Fitting a nanobody to excinuclease ABC subunit A

How can a binder satisfy a surface where greasy side chains lie among charged and polar ones? It has to cover the hydrophobic groups while leaving the polar ones access to water or a new partner. This site on Neisseria excinuclease ABC subunit A poses that problem with a mixture of tryptophan, valines, asparagines and arginines. All structures and outcomes here are computed, and none has been checked by experiment.

Target sequence: MGEGRKINNKGKNEAYMCSASAALNSKEAHEVLNPAIKVSYGSTGNQTLVSRQVANAVRKTPDETCQRAFLSAVKRFQSSAVKQNAKSVRLVSYFDKQTKGGSEYECHIGTWNSRVVLKGSLH

Starting nanobody: QLQLVESGGGLVQAGGSLRLSCTASGSTLAMGWFRQGPGKEREFVAYIIIDDGSTYYADSVKGRFTISRDNAKNTLYLQMNSLKSEDTAVYYCAALDEYSDDYPTVWGKGTRVTVSS

Co-folded model of the target and the binder:
């Protein structure tokens, strides 16, 4: 995640924009992601799927819980790619049904869970 | 809107057992239990991540409480064994609504558990 930057969410949950490349290059990513399926972040193709994932926030830093939720969403797309005989996935942030391209993903942290929503296409 | 209906609370002797249930009216990303004892703040007890089945417990209940879910009934259970007086609290079911964009925590009304010595 790098040091995620906090954004305003009108006092509901803490919201962060986090580095996708920091998460994808992390030790955790190397341990849990499928190396056979290439992951590209920042744009998608035309036909997309949505993955909504959460991770444990209890006794976790924002960096830890957000990265776990993000990598869970990436892994879900990799599993879809395997099932469709695709070799790669292209992902973007899709929280609140709003595509936010570029190099960051949006993560919201509540009382007990972090939340990440990604949109992606299989190739 | 996602709704949660709890049951199973009651009066029990120390060392006894109770099973709490919580049924959700729709899809959830996580479900769990929190509790609030007399004069205390609400505290985490246990929860489960629906996607991968991961479970998490507060240290004070590990080994005594077991969280589980019946997928077909969309129902969360908390099996509470070896109950102690400090487990006396109102127990609240909590869930993350899968289809609300900001995923607010939805709370049940609570079910009271009283553990007598």
């Amino acid at each position: 995640m790098g040091e995620g930057r906090k954004i305003n969410n009108k006092g509901k949950n803490e919201a962060y924009m986090c580095s996708a490349s920091a998460a994808l290059n992390s030790k955790e990513a190397h341990e849990v992601l499928n190396p056979a399926i290439k992951v590209s972040y920042g744009s998608t193709g035309n036909q997309t799927l949505v993955s909504r994932q959460v991770a444990n926030a209890v006794r976790k830093t924002p960096d830890e819980t957000c990265q776990r939720a993000f990598l869970s969403a990436v892994k879900r797309f990799q599993s879809s790619a395997v099932k469709q005989n695709a070799k790669s996935v292209r992902l973007v942030s899709y929280f609140d049904k709003q595509t936010k391209g570029g190099s960051e993903y949006e993560c919201h942290i509540g009382t007990w869970n972090s939340r990440v929503v990604l949109k992606g296409s299989l190739h | 809107q996602l709704q949660l209906v709890e049951s199973g609370g009651g009066l029990v002797q120390a060392g006894g057992s109770l099973r709490l249930s919580c049924t959700a009216s729709g899809s959830t990303l996580a479900m769990g239990w929190f509790r609030q004892g007399p004069g205390k703040e609400r505290e985490f007890v246990a929860y489960i991540i629906i996607d991968d089945g991961s479970t998490y417990y507060a240290d004070s209940v590990k080994g005594r409480f077991t969280i589980s879910r019946d997928n077909a009934k969309n129902t969360l259970y908390l099996q509470m064994n070896s109950l102690k007086s400090e487990d006396t609290a109102v127990y609240y079911c909590a869930a993350l609504d899968e289809y609300s964009d900001d995923y607010p925590t939805v709370w049940g009304k609570g079910t009271r558990v009283t553990v007598s010595s």

Numbering is sequential along each chain, not by an antibody scheme. At the start, binder A30, F34, Y47, L96 and T105 gather around W112 in a target loop, while binder D51 and D52 pair with the target's helical R76 and R68. This design is the first lead, and each mutant is made from the current lead and compared with it.

Can the Y47->M + A95->S mutant out-bind the starting design?

Result: Yes, by a large predicted margin. At framework position 47, methionine gives up tyrosine's hydrogen bonds to target N56 and the W112 backbone but still rests against both residues, perhaps fitting better because it is flexible. Position 95 only grazes target W112 before and after, and binder D102 gains a hydrogen bond to target N13. Both mutations are carried forward and share the credit.

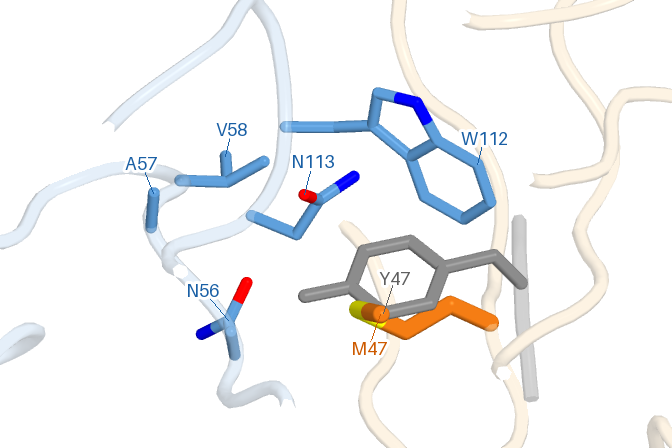
Y47->M near target N56 and W112, with the old side chain gray, the new one orange and target residues blue. In every panel, a dashed line is a polar contact in that particular model; only those that persist from model to model count as bonds in the text.

Does L29->I + T105->R gain or lose affinity relative to the current lead?

Result: It loses a great deal of predicted affinity. In the lead, L29 touches target V54 and T105 hydrogen-bonds to target W112. The mutant cannot be placed reliably, so its contacts are unknown. Arginine may be too long or too positive for this arginine-rich site.

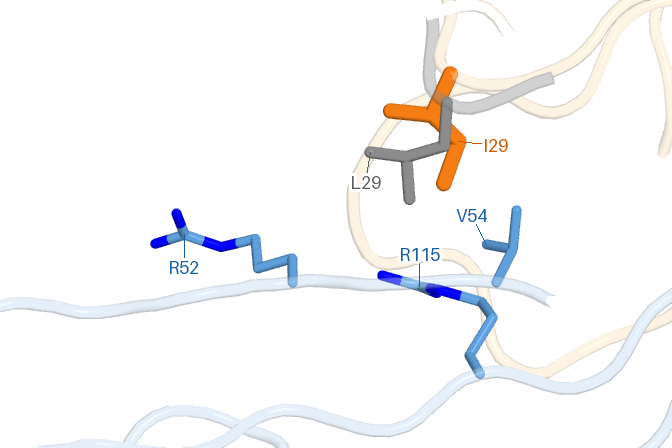
L29->I with target R52, V54 and R115.

Does L96->D + P104->E hold the target more tightly?

Result: Yes, its modelled grip tightens. In the binder's third variable loop, D96 replaces a purely hydrophobic contact with hydrogen bonds to target W112 and N113. E104 forms a salt bridge to target K12, where proline had no steady partner. These polar gains seem to outweigh the hydrogen bonds that binder D102 loses, and the mutant becomes the current lead.

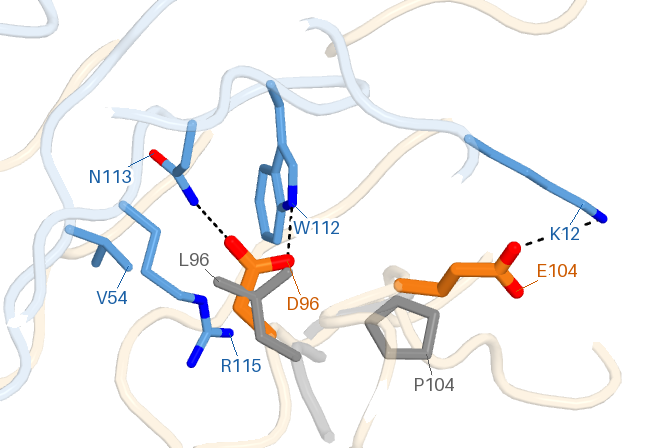
L96->D + P104->E with target K12, W112 and N113.

Can S100->T + Y103->V + T105->P out-bind the current lead?

Result: Yes, it is predicted to. Y103 lay against target F95 and R115, whereas the smaller valine nestles among target N13, H108, I109, G110, S114 and R115. P105 trades a hydrogen bond for packing across target T111 and W112, and the T100 backbone bonds to target R115. A closer loop fit may explain the gain, although binder E104 loses its salt bridge. All three mutations join the current lead.

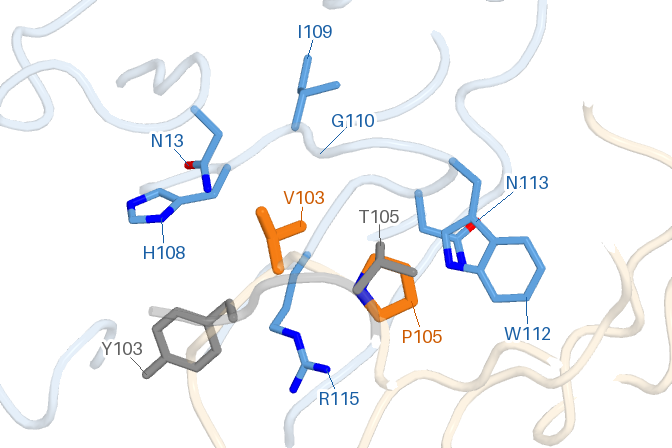
Y103->V + T105->P with target H108, G110, W112 and R115.

Is affinity gained or lost with D51->S + E104->P?

Result: Predicted affinity is lost. S51 hydrogen-bonds to target Q53 but forfeits the salt bridge to target R76. Proline removes the hydrogen bonds that E104 now makes to target T111. Either loss could be responsible, and the lead stands.

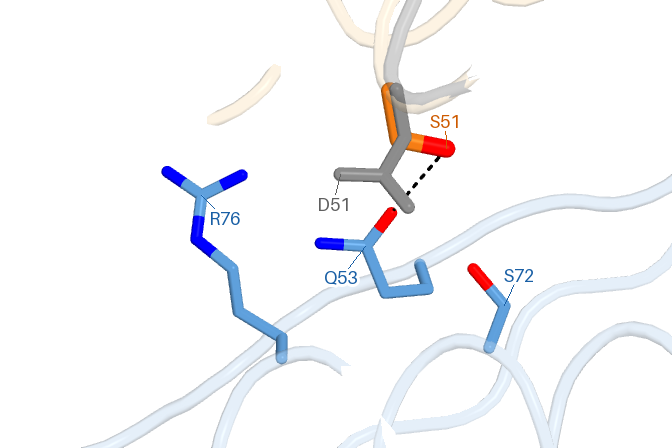
D51->S with target Q53, S72 and R76.

Does M47->Y + P105->T take a firmer hold?

Result: No, its predicted grip loosens greatly. These reversions add hydrogen bonds, from Y47 to target N56 and from T105 to target T111, but position 105 and binder F44 stop packing against target W112. Here snug packing appears to be worth more than the added bonds.

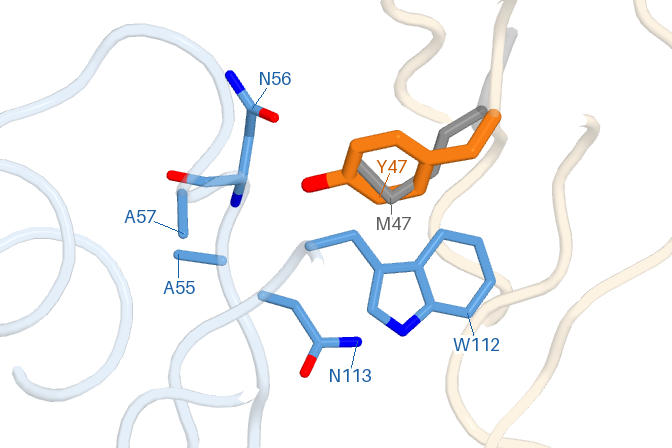
M47->Y with target N56, W112 and N113.

Can G32->L + A94->F bind better than the current lead?

Result: No, it falls far short in the prediction. L32 reaches target W112, which glycine hardly touched, but F94 loses most of alanine's contact with that ring. The binder shifts, and its F44 leaves target V58, suggesting too little room for the added bulk.

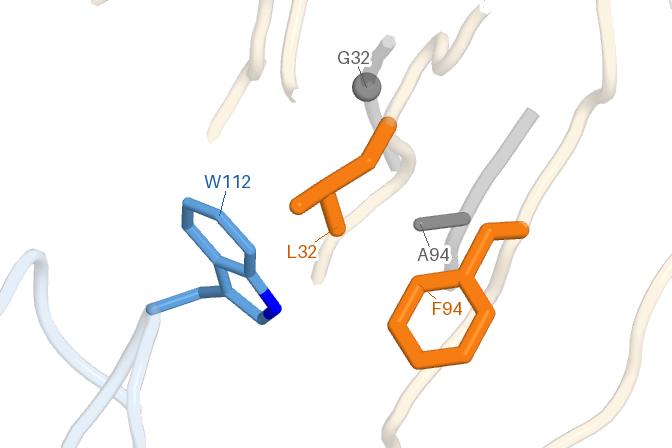
G32->L + A94->F with target W112.

Does M47->Y + V103->Y raise or lower affinity?

Result: It sharply lowers the computed affinity. Y47 lacks methionine's contact with target N113, while Y103 picks up target F95 but leaves I109, G110 and S114. The rigid rings may fit less closely, though their separate effects are unresolved.

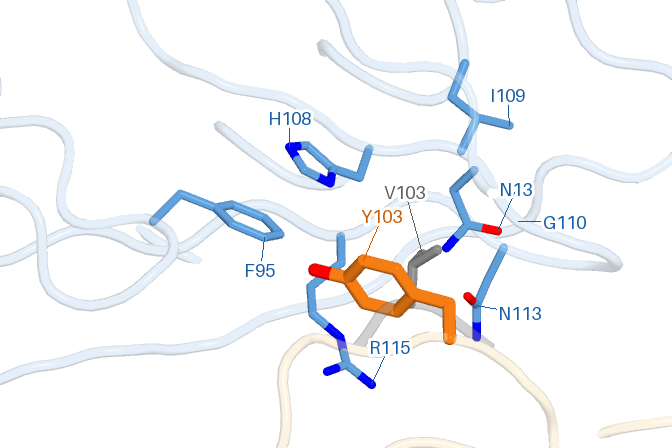
V103->Y with target N13, F95, H108 and R115.

Does M47->Y + E104->A cling more tightly?

Result: No, its modelled hold is much weaker. Y47 regains hydrogen bonds to target N56 and W112 but loses touch with N113. Alanine cannot replace glutamate's bonds to target T111 or its contact with G110, so both mutations probably disturb the fit to the same target loop.

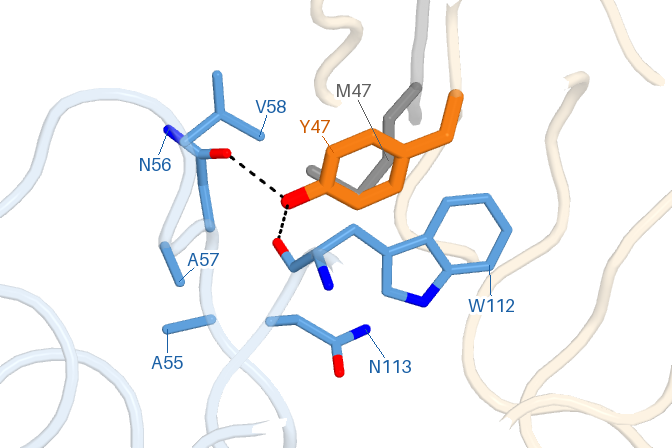
M47->Y with target N56, V58 and W112.

Can M47->Y + T100->Y + V103->Q outdo the current lead?

Result: No, predicted binding is far poorer. Y100 loses the backbone bond to target R115, and Q103 merely brushes target N13 in place of valine's broad packing. Y47 again gives up target N113. The third loop seems poorly seated despite new contacts from binder E98 and D101 to target R115.

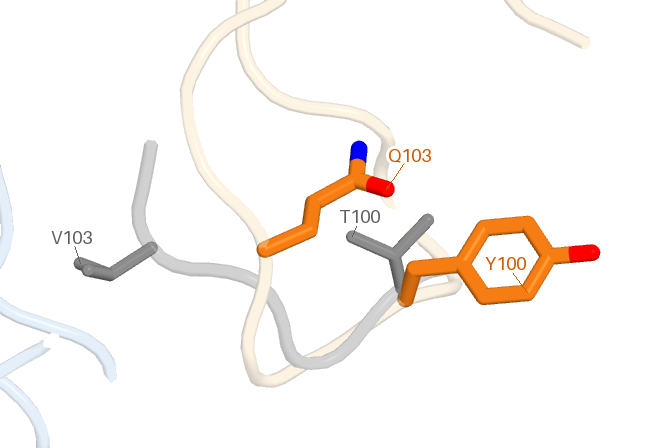
T100->Y + V103->Q, with the old binder laid onto the new pose and no target residue near enough to draw.

Which way does affinity move with D51->K + Y56->L + A94->Q?

Result: It drops steeply in the prediction. In the lead, these positions meet target R76, N56 and W112 respectively, but no dependable arrangement emerges for the mutant. Repulsion between K51 and target R76 is plausible, as is crowding by Q94, though there are no contacts to confirm either.

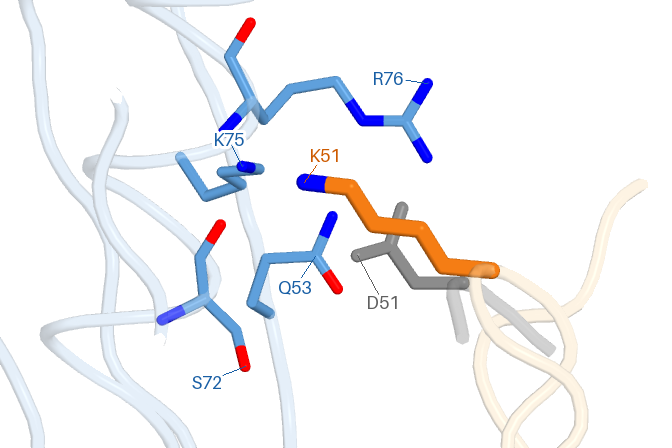
D51->K laid onto the earlier design's pose, with target Q53, K75 and R76.

Does I49->V + D52->S + V103->D tighten the grip?

Result: No, the expected grip is far looser. V49 loses isoleucine's contact with target A55, and S52 cannot keep the salt bridge to target R68. D103 only skims the area valine filled, perhaps because burying a charge there is costly.

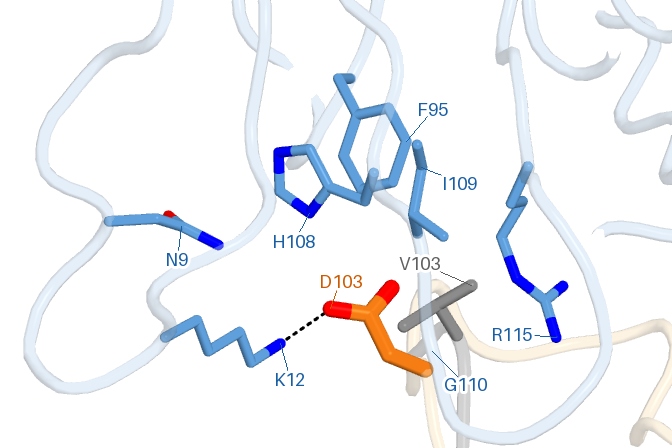
V103->D with target K12, F95, H108 and G110.

Can M31->W + I49->R + E104->N out-bind the current lead?

Result: No, it is predicted to fall far behind. R49 hydrogen-bonds to target S72 and the V54 backbone but brings its positive charge close to target R68. N104 loses glutamate's hold on target T111, while position 31 scarcely touches target W112 either way. Repulsion and the lost bonds are the likeliest causes.

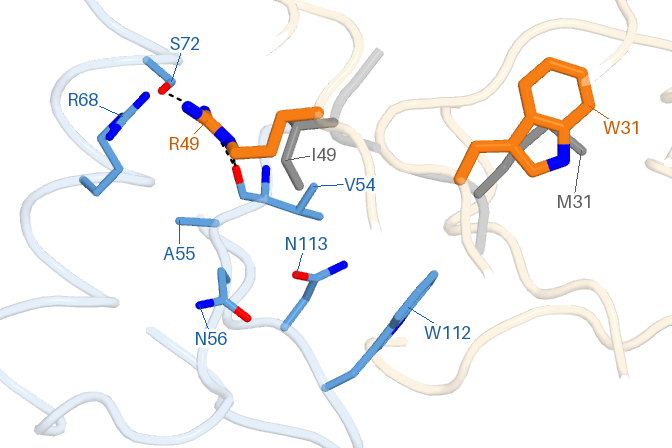
M31->W + I49->R with target V54, R68, S72 and W112.

Does M47->Y + D96->V + V103->Y gain or lose affinity?

Result: It loses heavily in the model. V96 cannot make aspartate's side-chain hydrogen bonds to target W112 and N113. Y103 finds a bond to the target's own D96 but abandons much of valine's packing, and Y47 loses target N113. All three may contribute.

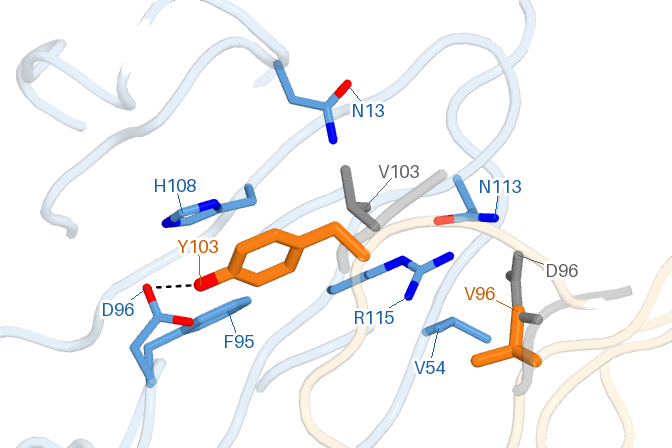
Binder D96->V + V103->Y with target F95, D96, W112 and N113.

Does D96->V + E104->P hold on more firmly?

Result: No, its predicted hold weakens greatly. V96 still lies against target W112, but the hydrogen bonds from position 96 to target W112 and N113, and from 104 to target T111, disappear. Hydrophobic contact alone seems insufficient for this target loop.

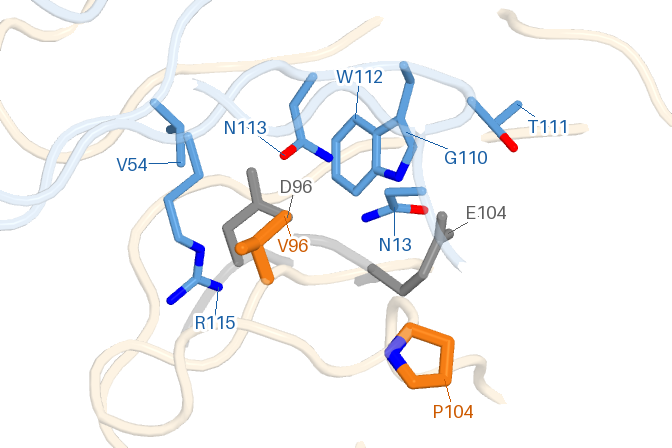
D96->V + E104->P with target T111, W112 and N113.

Can D96->H + P105->Y beat the current lead?

Result: No, its computed binding is much weaker. H96 keeps a hydrogen bond to target N113 but leaves W112, while Y105 bonds to the target backbone at T111 and W112. Binder L29, F34 and M47 each lose a contact, suggesting that the larger rings upset the surrounding fit.

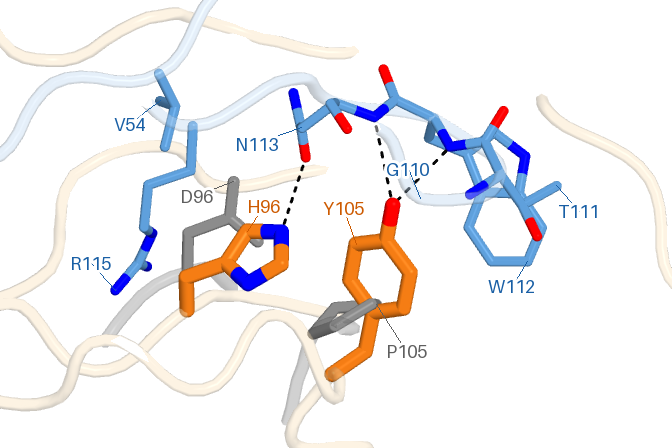
D96->H + P105->Y with target T111, W112, N113 and R115.

Is affinity higher or lower with M47->Y + D96->V?

Result: It is predicted to be far lower. Y47 hydrogen-bonds to target N56 and the W112 backbone, but V96 loses aspartate's bonds, and neither position retains its contact with target N113. Polar contacts at 47 apparently cannot stand in for those at 96.

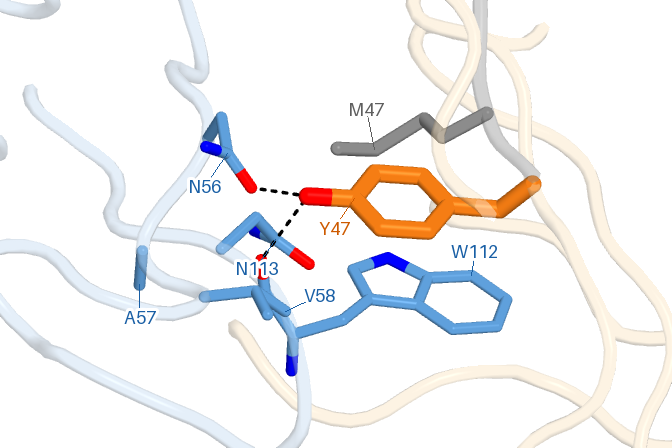
M47->Y with target N56, V58, W112 and N113.

Does L29->D + D52->N grip the target more tightly?

Result: No, its modelled grip slackens greatly. In the first variable loop, D29 gains a salt bridge to target R115 but sheds leucine's packing against target R52 and Q53. In the second, neutral N52 loses the salt bridge to target R68. The new charge pair seems unable to repay those losses.

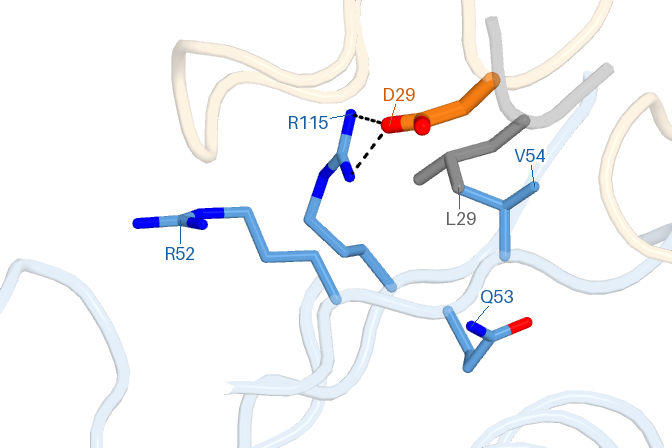
L29->D with target R52, Q53, V54 and R115.

Can S54->Y + D97->Q + Y99->Q out-bind the current lead?

Result: No, it roughly ties in predicted binding, and the lead is retained. Binder positions 54 and 99 remain on the fringes of target R68 and R52 respectively. Position 97 still bonds to target R115 through its backbone, which probably explains why its side chain can change.

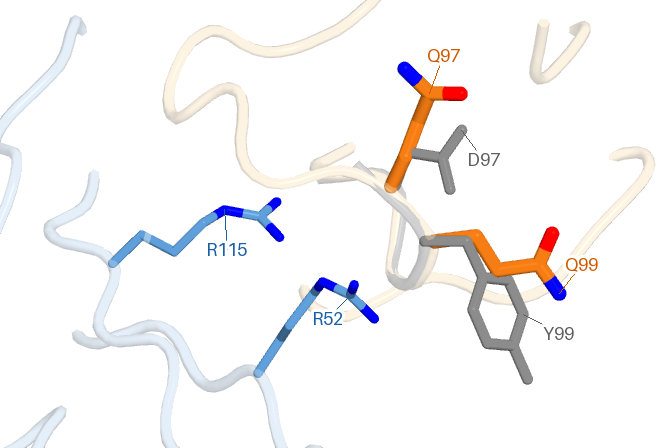
D97->Q + Y99->Q with target R52 and R115.

The best design overall carries Y47->M + A95->S + L96->D + S100->T + Y103->V + P104->E + T105->P. It is predicted to bind far better than the start, with a confidently modelled interface.

Final nanobody: QLQLVESGGGLVQAGGSLRLSCTASGSTLAMGWFRQGPGKEREFVAMIIIDDGSTYYADSVKGRFTISRDNAKNTLYLQMNSLKSEDTAVYYCASDDEYTDDVEPVWGKGTRVTVSS

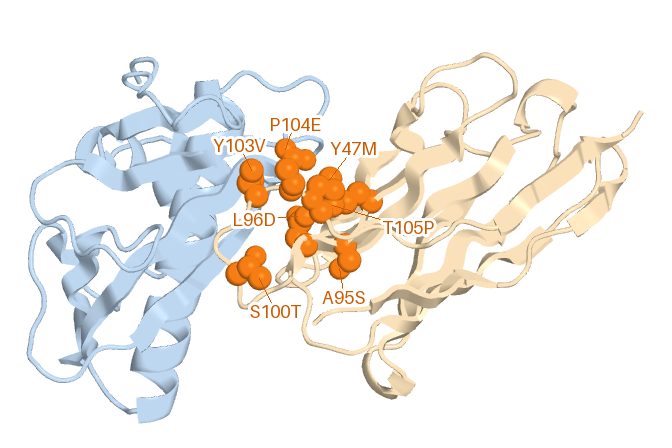
The final complex, with the target pale blue, the binder pale orange and side chains that differ from the start as orange spheres.

What, then, does this target want? The predictions favor close packing around target W112, supplied by aromatic F34 and F44, flexible M47, small A94 and compact P105 of the binder. They also favor polar partners for that target loop, with binder D96 bonding to W112 and N113 and binder E104 to T111. A small hydrophobic side chain suits binder position 103, and leucine at 29 covers the target strand from R52 to V54. Acidic binder residues 51, 52, 59 and 101 pair with target R76, R68, R59 and R52 respectively, while the third loop's backbone engages target R115.

The predictions disfavor tyrosine at binder position 47, added bulk at 32 and 94, large or charged replacements at 103, positive charge at 49 or 51, and removal of the acids at 51, 52, 96 and 104. Because the mutations come in groups, each of these preferences is an inference. Together they favor side chains that fit closely and meet the target's arginines with negative charge, and they warn against adding a hydrogen bond at the expense of the surrounding fit.